The target is a NUDIX domain-containing protein from Streptosporangiaceae, possibly one domain of a longer chain. Its site spans strands, loops and a helical edge, mixing hydrophobic and charged side chains.

Target sequence: MRHPTVAATGIRQRPPGEPSAVTETFAGSAGTLKQMITSRPTGRVILVDPADRALMFRFIPPDPWPRELAWHLPGGGIEPGESAVEAACREVYEETGFIITRQDLGEPVAVNEGGWSLQGSRYYTVHTYFFARVSTAEVSGSGDDGFGHRWWTATELDATTERVFPPGLAVLLKDLLQGARHEWPVTLDW

Starting design, a 66-residue minibinder: MTPAEDEELIKRLLDQVRASGLSSLTREQKEAFNQAKILYDHIDPDDEDPKGILEEMIATLEALLQ

This is the structural model for those sequences.
């Protein structure tokens, strides 16, 4: 189930290690839905190289999206005791080898949230997105998880028929590259 | 094992599969790894875990190391 995010409050962050408290249980049916689980929130990063291209990793998304190769941003779950920006820094290093500081990332540029399912269980996740520039396109980490990576221009993202997460990334990237002034973070669709 | 110990084991198993070389996996094996990674990034072991989710992730990752 997709939910619009409450956008009017500016930065929407939760304390590190504190998941959303929504849990829903469906009892009594074998092979059916497991308890709805509020997942860890994540920190994700729009990393841009000197050619103004954003780094994306290939993966197979969970339900409700088709089980076909798609693209998503570097990042991952916020660990206990971490903030979203700290998780973003850690995940970028693990996945790409880039060393990005909290100061490099600054404040979030986008958020979204919504539901997804995998292996018979339902989850609800909040993503927080950051933006940073890197000085090279050379990825030395092992973050592709067997499906590879690609650096995308905003024009390519806008034109592609491939599935890209998050929705609205092409427009957001264009705005970020042009130095557009927004009330950050913006709320993206799910 | 406790859910927290399971999570620590899953992290180690993910790292071991990566160190063994993901490029050598079949498409089906890469999909299994992909699903385990998604769940690992999002499951909070402090929530009530239906015991099967974490144990199934462990079994999946161990099979990839064989």
């Amino acid at each position: 189930m997709r939910h619009p995010t409450v956008a009017a409050t500016g930065i929407r962050q939760r304390p590190p290690g504190e998941p959303s408290a929504v849990t829903e249980t469906f009892a009594g049916s074998a092979g059916t839905l497991k308890q709805m689980i509020t997942s860890r929130p994540t920190g994700r990063v729009i990393l841009v190289d000197p050619a103004d291209r954003a780094l994306m990793f290939r993966f197979i998304p969970p339900d409700p999206w088709p089980r076909e190769l798609a693209w998503h941003l570097p990042g991952g779950g916020i660990e206990p005791g971490e903030s979203a920006v700290e998780a973003a820094c850690r995940e970028v290093y693990e996945e790409t080898g880039f060393i990005i500081t909290r100061q490099d990332l600054g404040e979030p540029v986008a958020v979204n949230e919504g539901g997804w399912s995998l292996q018979g269980s339902r989850y609800y996740t909040v993503h927080t997105y950051f933006f940073a520039r890197v000085s090279t396109a050379e990825v030395s980490g092992s973050g592709d998880d067997g499906f590879g990576h690609r650096w995308w221009t905003a024009t390519e993202l806008d034109a592609t028929t491939e599935r890209v997460f998050p929705p609205g990334l092409a427009v957001l990237l264009k705005d970020l590259l042009q130095g557009a002034r927004h009330e950050w973070p913006v709320t993206l669709d799910w | 094992m406790t859910p927290a110990e399971d999570e620590e084991l899953i992290k180690r198993l993910l790292d071991q599969v990566r160190a063994s070389g993901l490029s050598s996996l079949t498409r089906e094996q890469k999909e299994a790894f992909n699903q385990a990674k998604i769940l690992y990034d999002h499951i909070d072991p402090d929530d009530e875990d239906p015991k099967g989710i974490l144990e199934e992730m462990i079994a999946t990752l161990e099979a990839l190391l064989q």

All structures and binding outcomes here are computed, and none is measured. Each round mutates the binder of best standing so far, the incumbent, and is judged against it.

## Round 1

Binder D41, in helix 2, lies near the like-charged target E91. What does D41→G do?

Result: The modelled interaction gets weaker. Glycine only grazes target R40. Any relief from repulsion may be outweighed by glycine's tendency to loosen a helix.

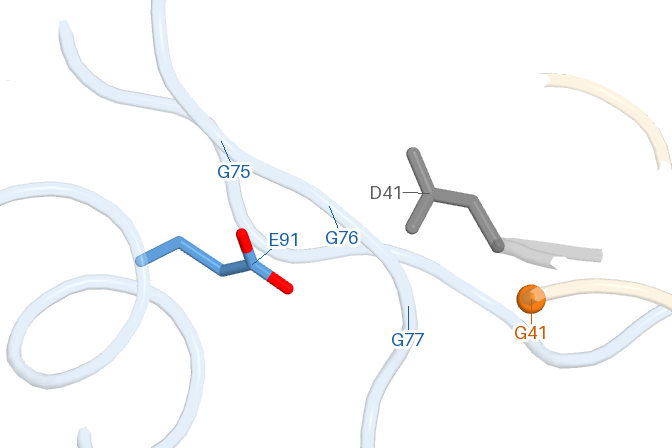
D41→G near target G75, G76, G77 and E91, with the old side chain gray, the new orange and the target's residues blue. Throughout, dashed lines are the polar contacts of just the one model drawn; the text counts only contacts that most of the models share.

## Round 2

Binder L39, in helix 2, rests against target W116, L118 and Y123. How does L39→S fare?

Result: It underperforms in silico. Serine just brushes L118, and is probably too small and polar to cover this hydrophobic patch.

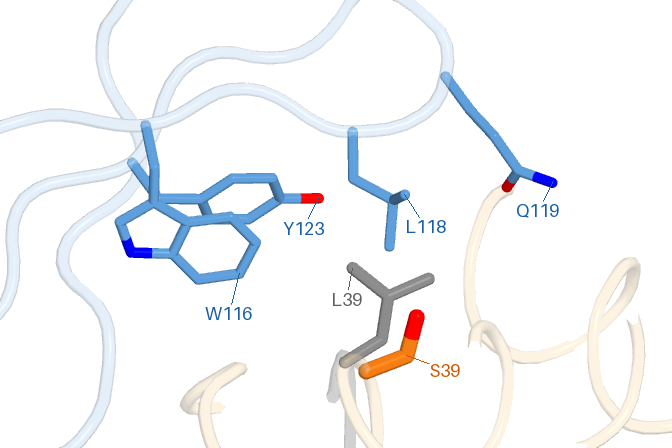
L39→S beside target W116, L118, Q119 and Y123.

## Round 3

Binder R18, in helix 1, forms a salt bridge with target D145. In helix 2, K30 lies against target G146 and F147 and hydrogen-bonds to the G146 backbone, while I38 meets target F59, W116 and L118. What follows from R18→Q, K30→S and I38→V together?

Result: The modelled interaction gets much weaker, and no reliable pose emerges. Lost charge and shorter side chains could both matter, but the mutations cannot be separated.

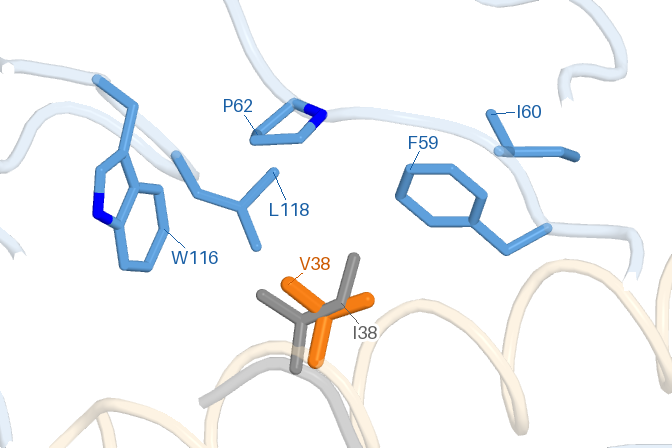
I38→V among target F59, I60, P62, W116 and L118.

## Round 4

Binder K30 sits against target G146 and F147. What about K30→W alone?

Result: This variant is predicted to bind far more weakly, with its placement uncertain. A bulky ring may fit poorly where slender lysine reaches the target backbone.

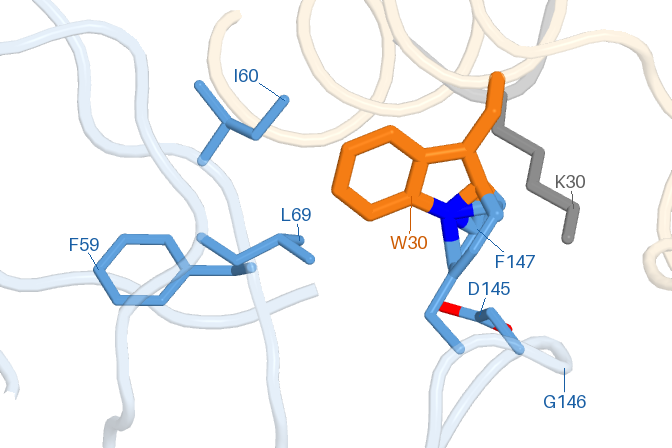
K30→W near target I60, D145, G146 and F147.

## Round 5

Binder F33, in helix 2, leans on target D145. Does F33→H change the prediction?

Result: Predicted binding is about the same. Histidine keeps the contact, and binder R18 gains a hydrogen bond to the backbone of target S142. Either ring seems to serve, and the incumbent stays.

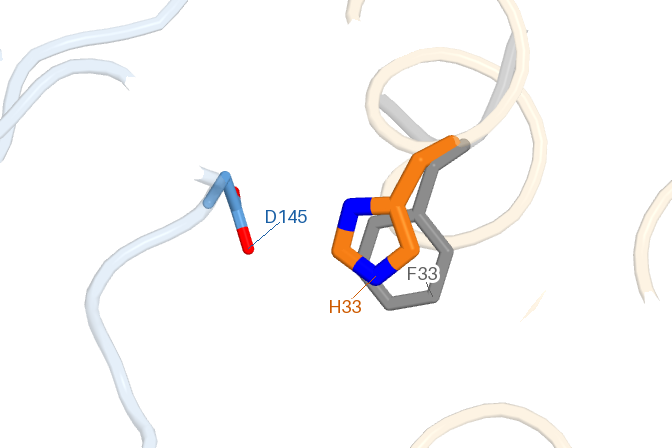
F33→H beside target D145.

## Round 6

Binder K30 touches target G146 and F147, its neighbour E31 touches target I60, and loop residue I43 touches target Y123. How do K30→R, E31→F and I43→L fare together?

Result: The variant underperforms badly in silico and has no dependable pose. K30 is again involved, although either other mutation could be responsible.

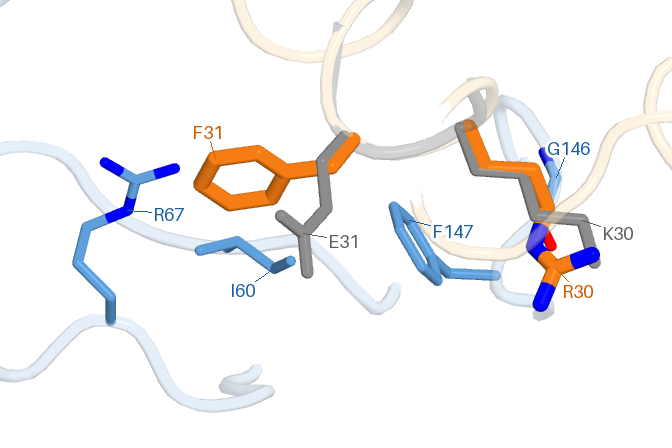
E31→F and K30→R, laid onto the earlier design's pose, near target I60, R67, G146 and F147.

## Round 7

Binder R27, in helix 2, only skims target I60, L69 and F147. What does R27→F do?

Result: The modelled interaction holds about level, so the incumbent remains. The ring settles against I60 and F147, but binder L39 loses target W116, perhaps offsetting the gain.

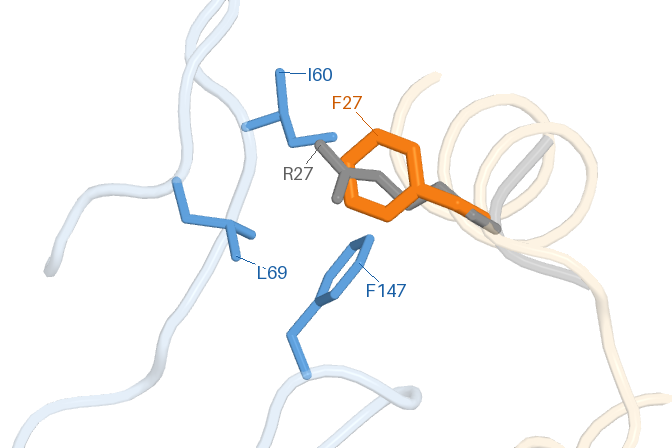
R27→F facing target I60, L69 and F147.

## Round 8

Binder Q35, in helix 2, contacts target L118 and hydrogen-bonds to target Q119. What comes of Q35→N?

Result: The design is predicted to bind more tightly and becomes the incumbent. Asparagine keeps L118 and hydrogen-bonds to target R67 instead. The shorter amide apparently reaches a more favourable partner.

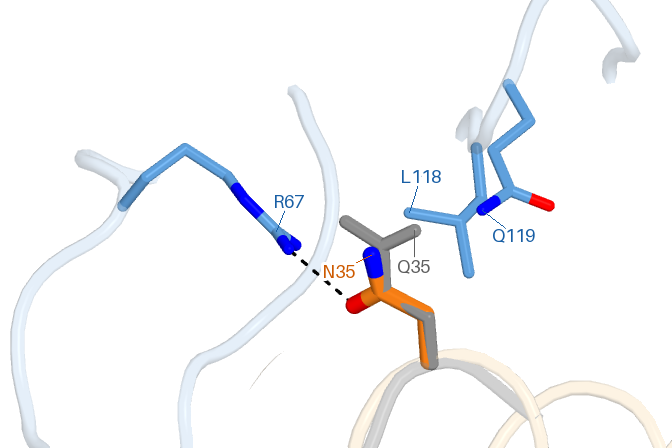
Q35→N among target R67, L118 and Q119.

## Round 9

Binder R18 now touches target S142 as well as D145, and N35 engages target R67 and L118. Binder I53, in helix 3, grazes target I37, S121 and Y123. What do R18→A, N35→Q and I53→V do together?

Result: The modelled interaction gets much weaker. A18 has no lasting contact, Q35 returns to Q119, and V53 grazes just S121 and Y123. Undoing round 8 probably contributes, and the lost R18 contacts may add to the cost.

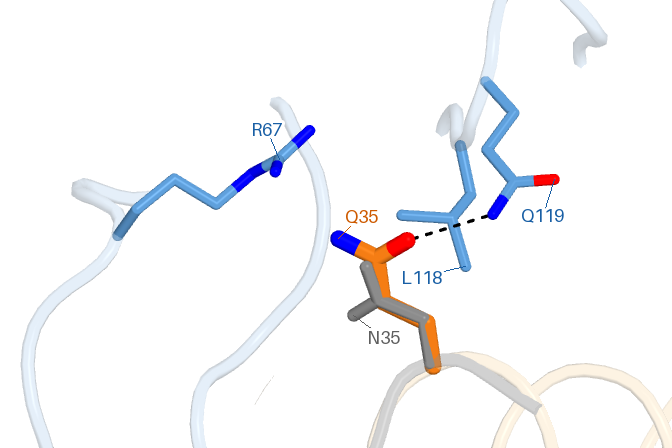
N35→Q among target R67, L118 and Q119.

## Round 10

Binder D49, in a loop, has no consistent target contact. Does D49→A matter?

Result: It performs about equally in silico and is not kept. Alanine also stays clear of the target, though binder K30 picks up target G146 and binder P50 picks up target I37. The charge seems dispensable here.

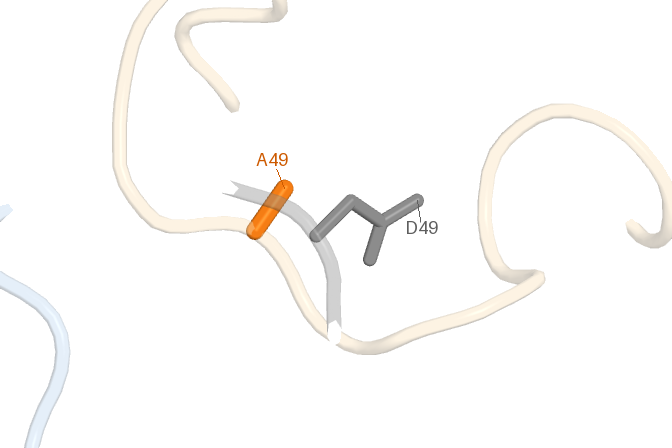
D49→A, with no target residue close enough to draw.

## Round 11

Binder P50, in helix 3, likewise has no consistent target contact. Does P50→A matter?

Result: The modelled interaction gets stronger, making this the incumbent. Alanine makes no steady contact either, but binder I43 moves from target Y123 to I37, and binder D44 meets target T38, forming a hydrogen bond between backbones. Removing proline's rigid ring may let the preceding loop settle differently.

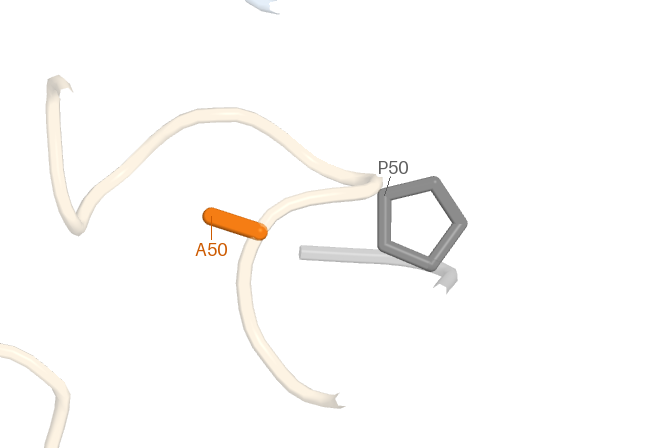
P50→A, with the old binder laid onto the new pose and no target residue close enough to draw.

## Round 12

Binder R27 still only skims target I60, L69 and F147. How does R27→I fare?

Result: Predicted binding is essentially unchanged, and the incumbent stands. Isoleucine makes no lasting contact, suggesting that arginine contributes little.

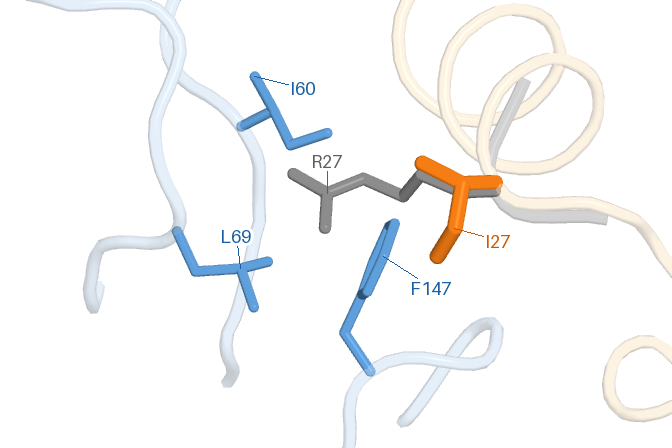
R27→I near target I60, L69 and F147.

## Round 13

Binder I43 now nestles against target I37. What does I43→D do?

Result: The variant is predicted to bind far more weakly, and no trustworthy pose is found. A charged carboxylate is probably a poor substitute for this hydrophobic contact.

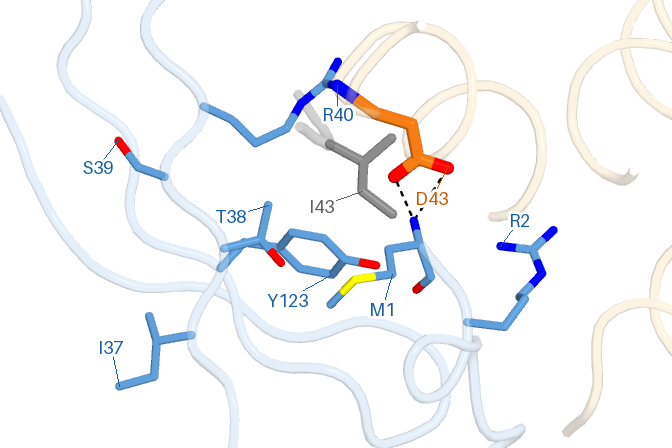
I43→D near target I37, T38, S39, R40 and Y123.

## Round 14

Binder R18 touches target S142 and pairs with target D145. What follows from R18→Y?

Result: The two designs perform about alike in silico, so R18 stays. Tyrosine lies against target G141 and S142 and hydrogen-bonds to the G141 backbone, while binder R27 and K30 gain target F147 and G146, respectively. These contacts may make up for the salt bridge.

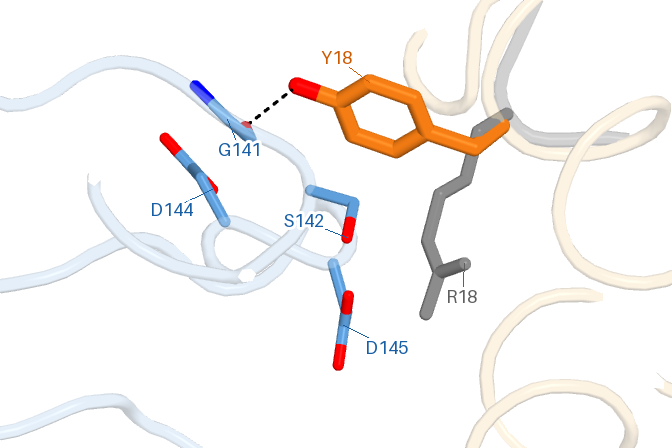
R18→Y beside target G141, S142, D144 and D145.

## Round 15

Binder K37, in helix 2, forms a salt bridge with target E95. What does K37→R do?

Result: The modelled interaction stays about as strong, leaving the incumbent in place. Arginine contacts and pairs with target D145 instead, seemingly an even trade of acidic partners.

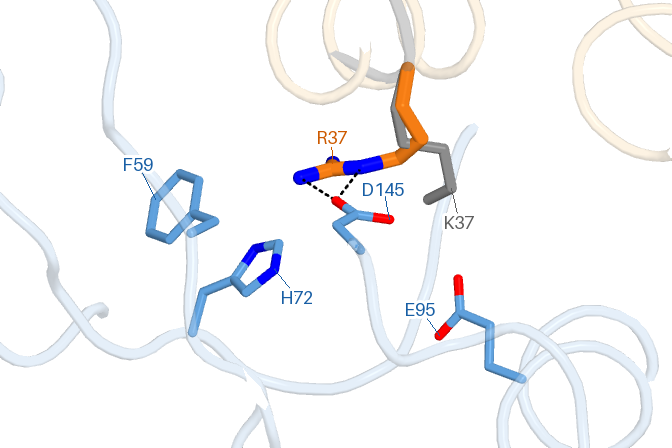
K37→R near target F59, H72, E95 and D145.

## Round 16

Binder L39 still covers target W116, L118 and Y123. How does L39→W fare?

Result: It is predicted to bind more weakly. Tryptophan touches L118 and Q119 and hydrogen-bonds to Y123, but loses W116. Since serine also falls short, the patch seems to suit a medium-sized hydrophobic group.

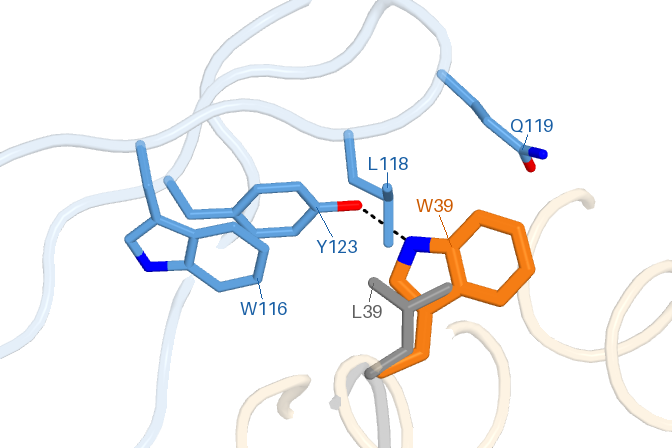
L39→W beside target W116, L118, Q119 and Y123.

## Round 17

In helix 2, binder E31 touches target I60, and N34 touches target I60 and F147 and hydrogen-bonds to the I60 backbone. Binder H42 meets target W116 and T125, its backbone bonding to that of target R40. What comes of E31→Q, N34→L and H42→F?

Result: The combination underperforms by a wide margin in silico. Q31 keeps I60, L34 keeps only F147, and F42 trades T125 for target T42. Binder K37 also loses target E95, and binder I38 loses target F59. The missing N34 hydrogen bond is a plausible cause, but is not tested alone.

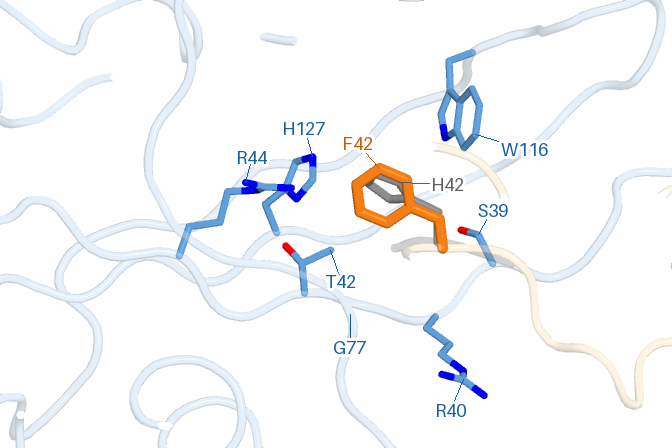
H42→F near target R40, T42, W116 and H127.

## Round 18

Binder L22, in a loop, rests on target D145 and G146. Binder R27 skims target I60, L69 and F147, and binder I53 contacts target I37. What do L22→F, R27→Y and I53→V do together?

Result: The variant outperforms the incumbent in silico and replaces it. F22 keeps the same partners, Y27 lies against I60 and F147, and V53 only brushes target I37, S121 and Y123. Binder H42 gains a hydrogen bond involving backbone with target S39, while binder K11 loses a salt bridge with target E94. Broader aromatic contact may help, but no single mutation can be credited.

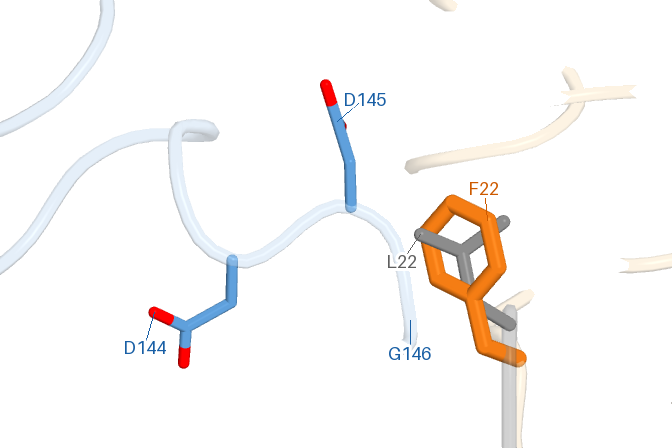
L22→F beside target D144, D145 and G146.

## The design and its site

The best design carries L22→F, R27→Y, Q35→N, P50→A and I53→V, and is predicted to bind far more tightly than the start.

Final sequence: MTPAEDEELIKRLLDQVRASGFSSLTYEQKEAFNNAKILYDHIDPDDEDAKGVLEEMIATLEALLQ

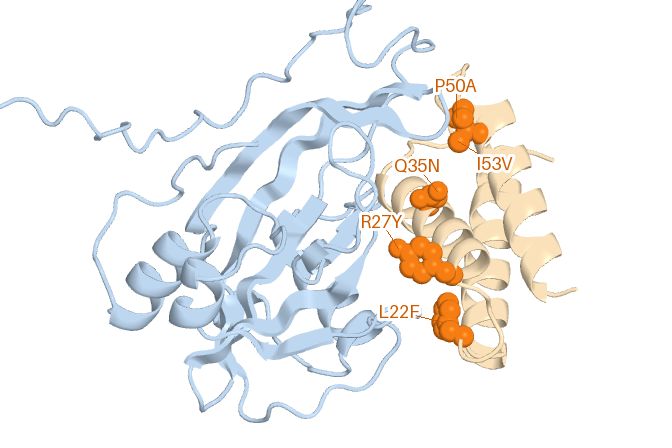
The whole final complex, with the target pale blue, the binder pale orange and side chains that differ from the start as orange spheres.

The predictions favor an interface built around binder helix 2. Hydrophobic I38 and L39 cover the target's W116 and L118, with leucine preferred at 39. Short amides at 34 and 35 bond to the target's I60 backbone and R67, and H42 meets target R40 and W116. Lysine at 30 lies beside target F147, and every variant replacing it loses a reliable pose. Beyond the helix, the predictions favor hydrophobic I43 against target I37 and alanine over proline at 50.

There is more latitude at binder 18 (arginine or tyrosine), 33 (phenylalanine or histidine), 37 (either lysine or arginine, facing target acids) and 27. Aromatics at 22 and 27 are favored only as part of a combination. The predictions argue against tryptophan at 30 or 39, serine at 39, glycine at 41 and aspartate at 43.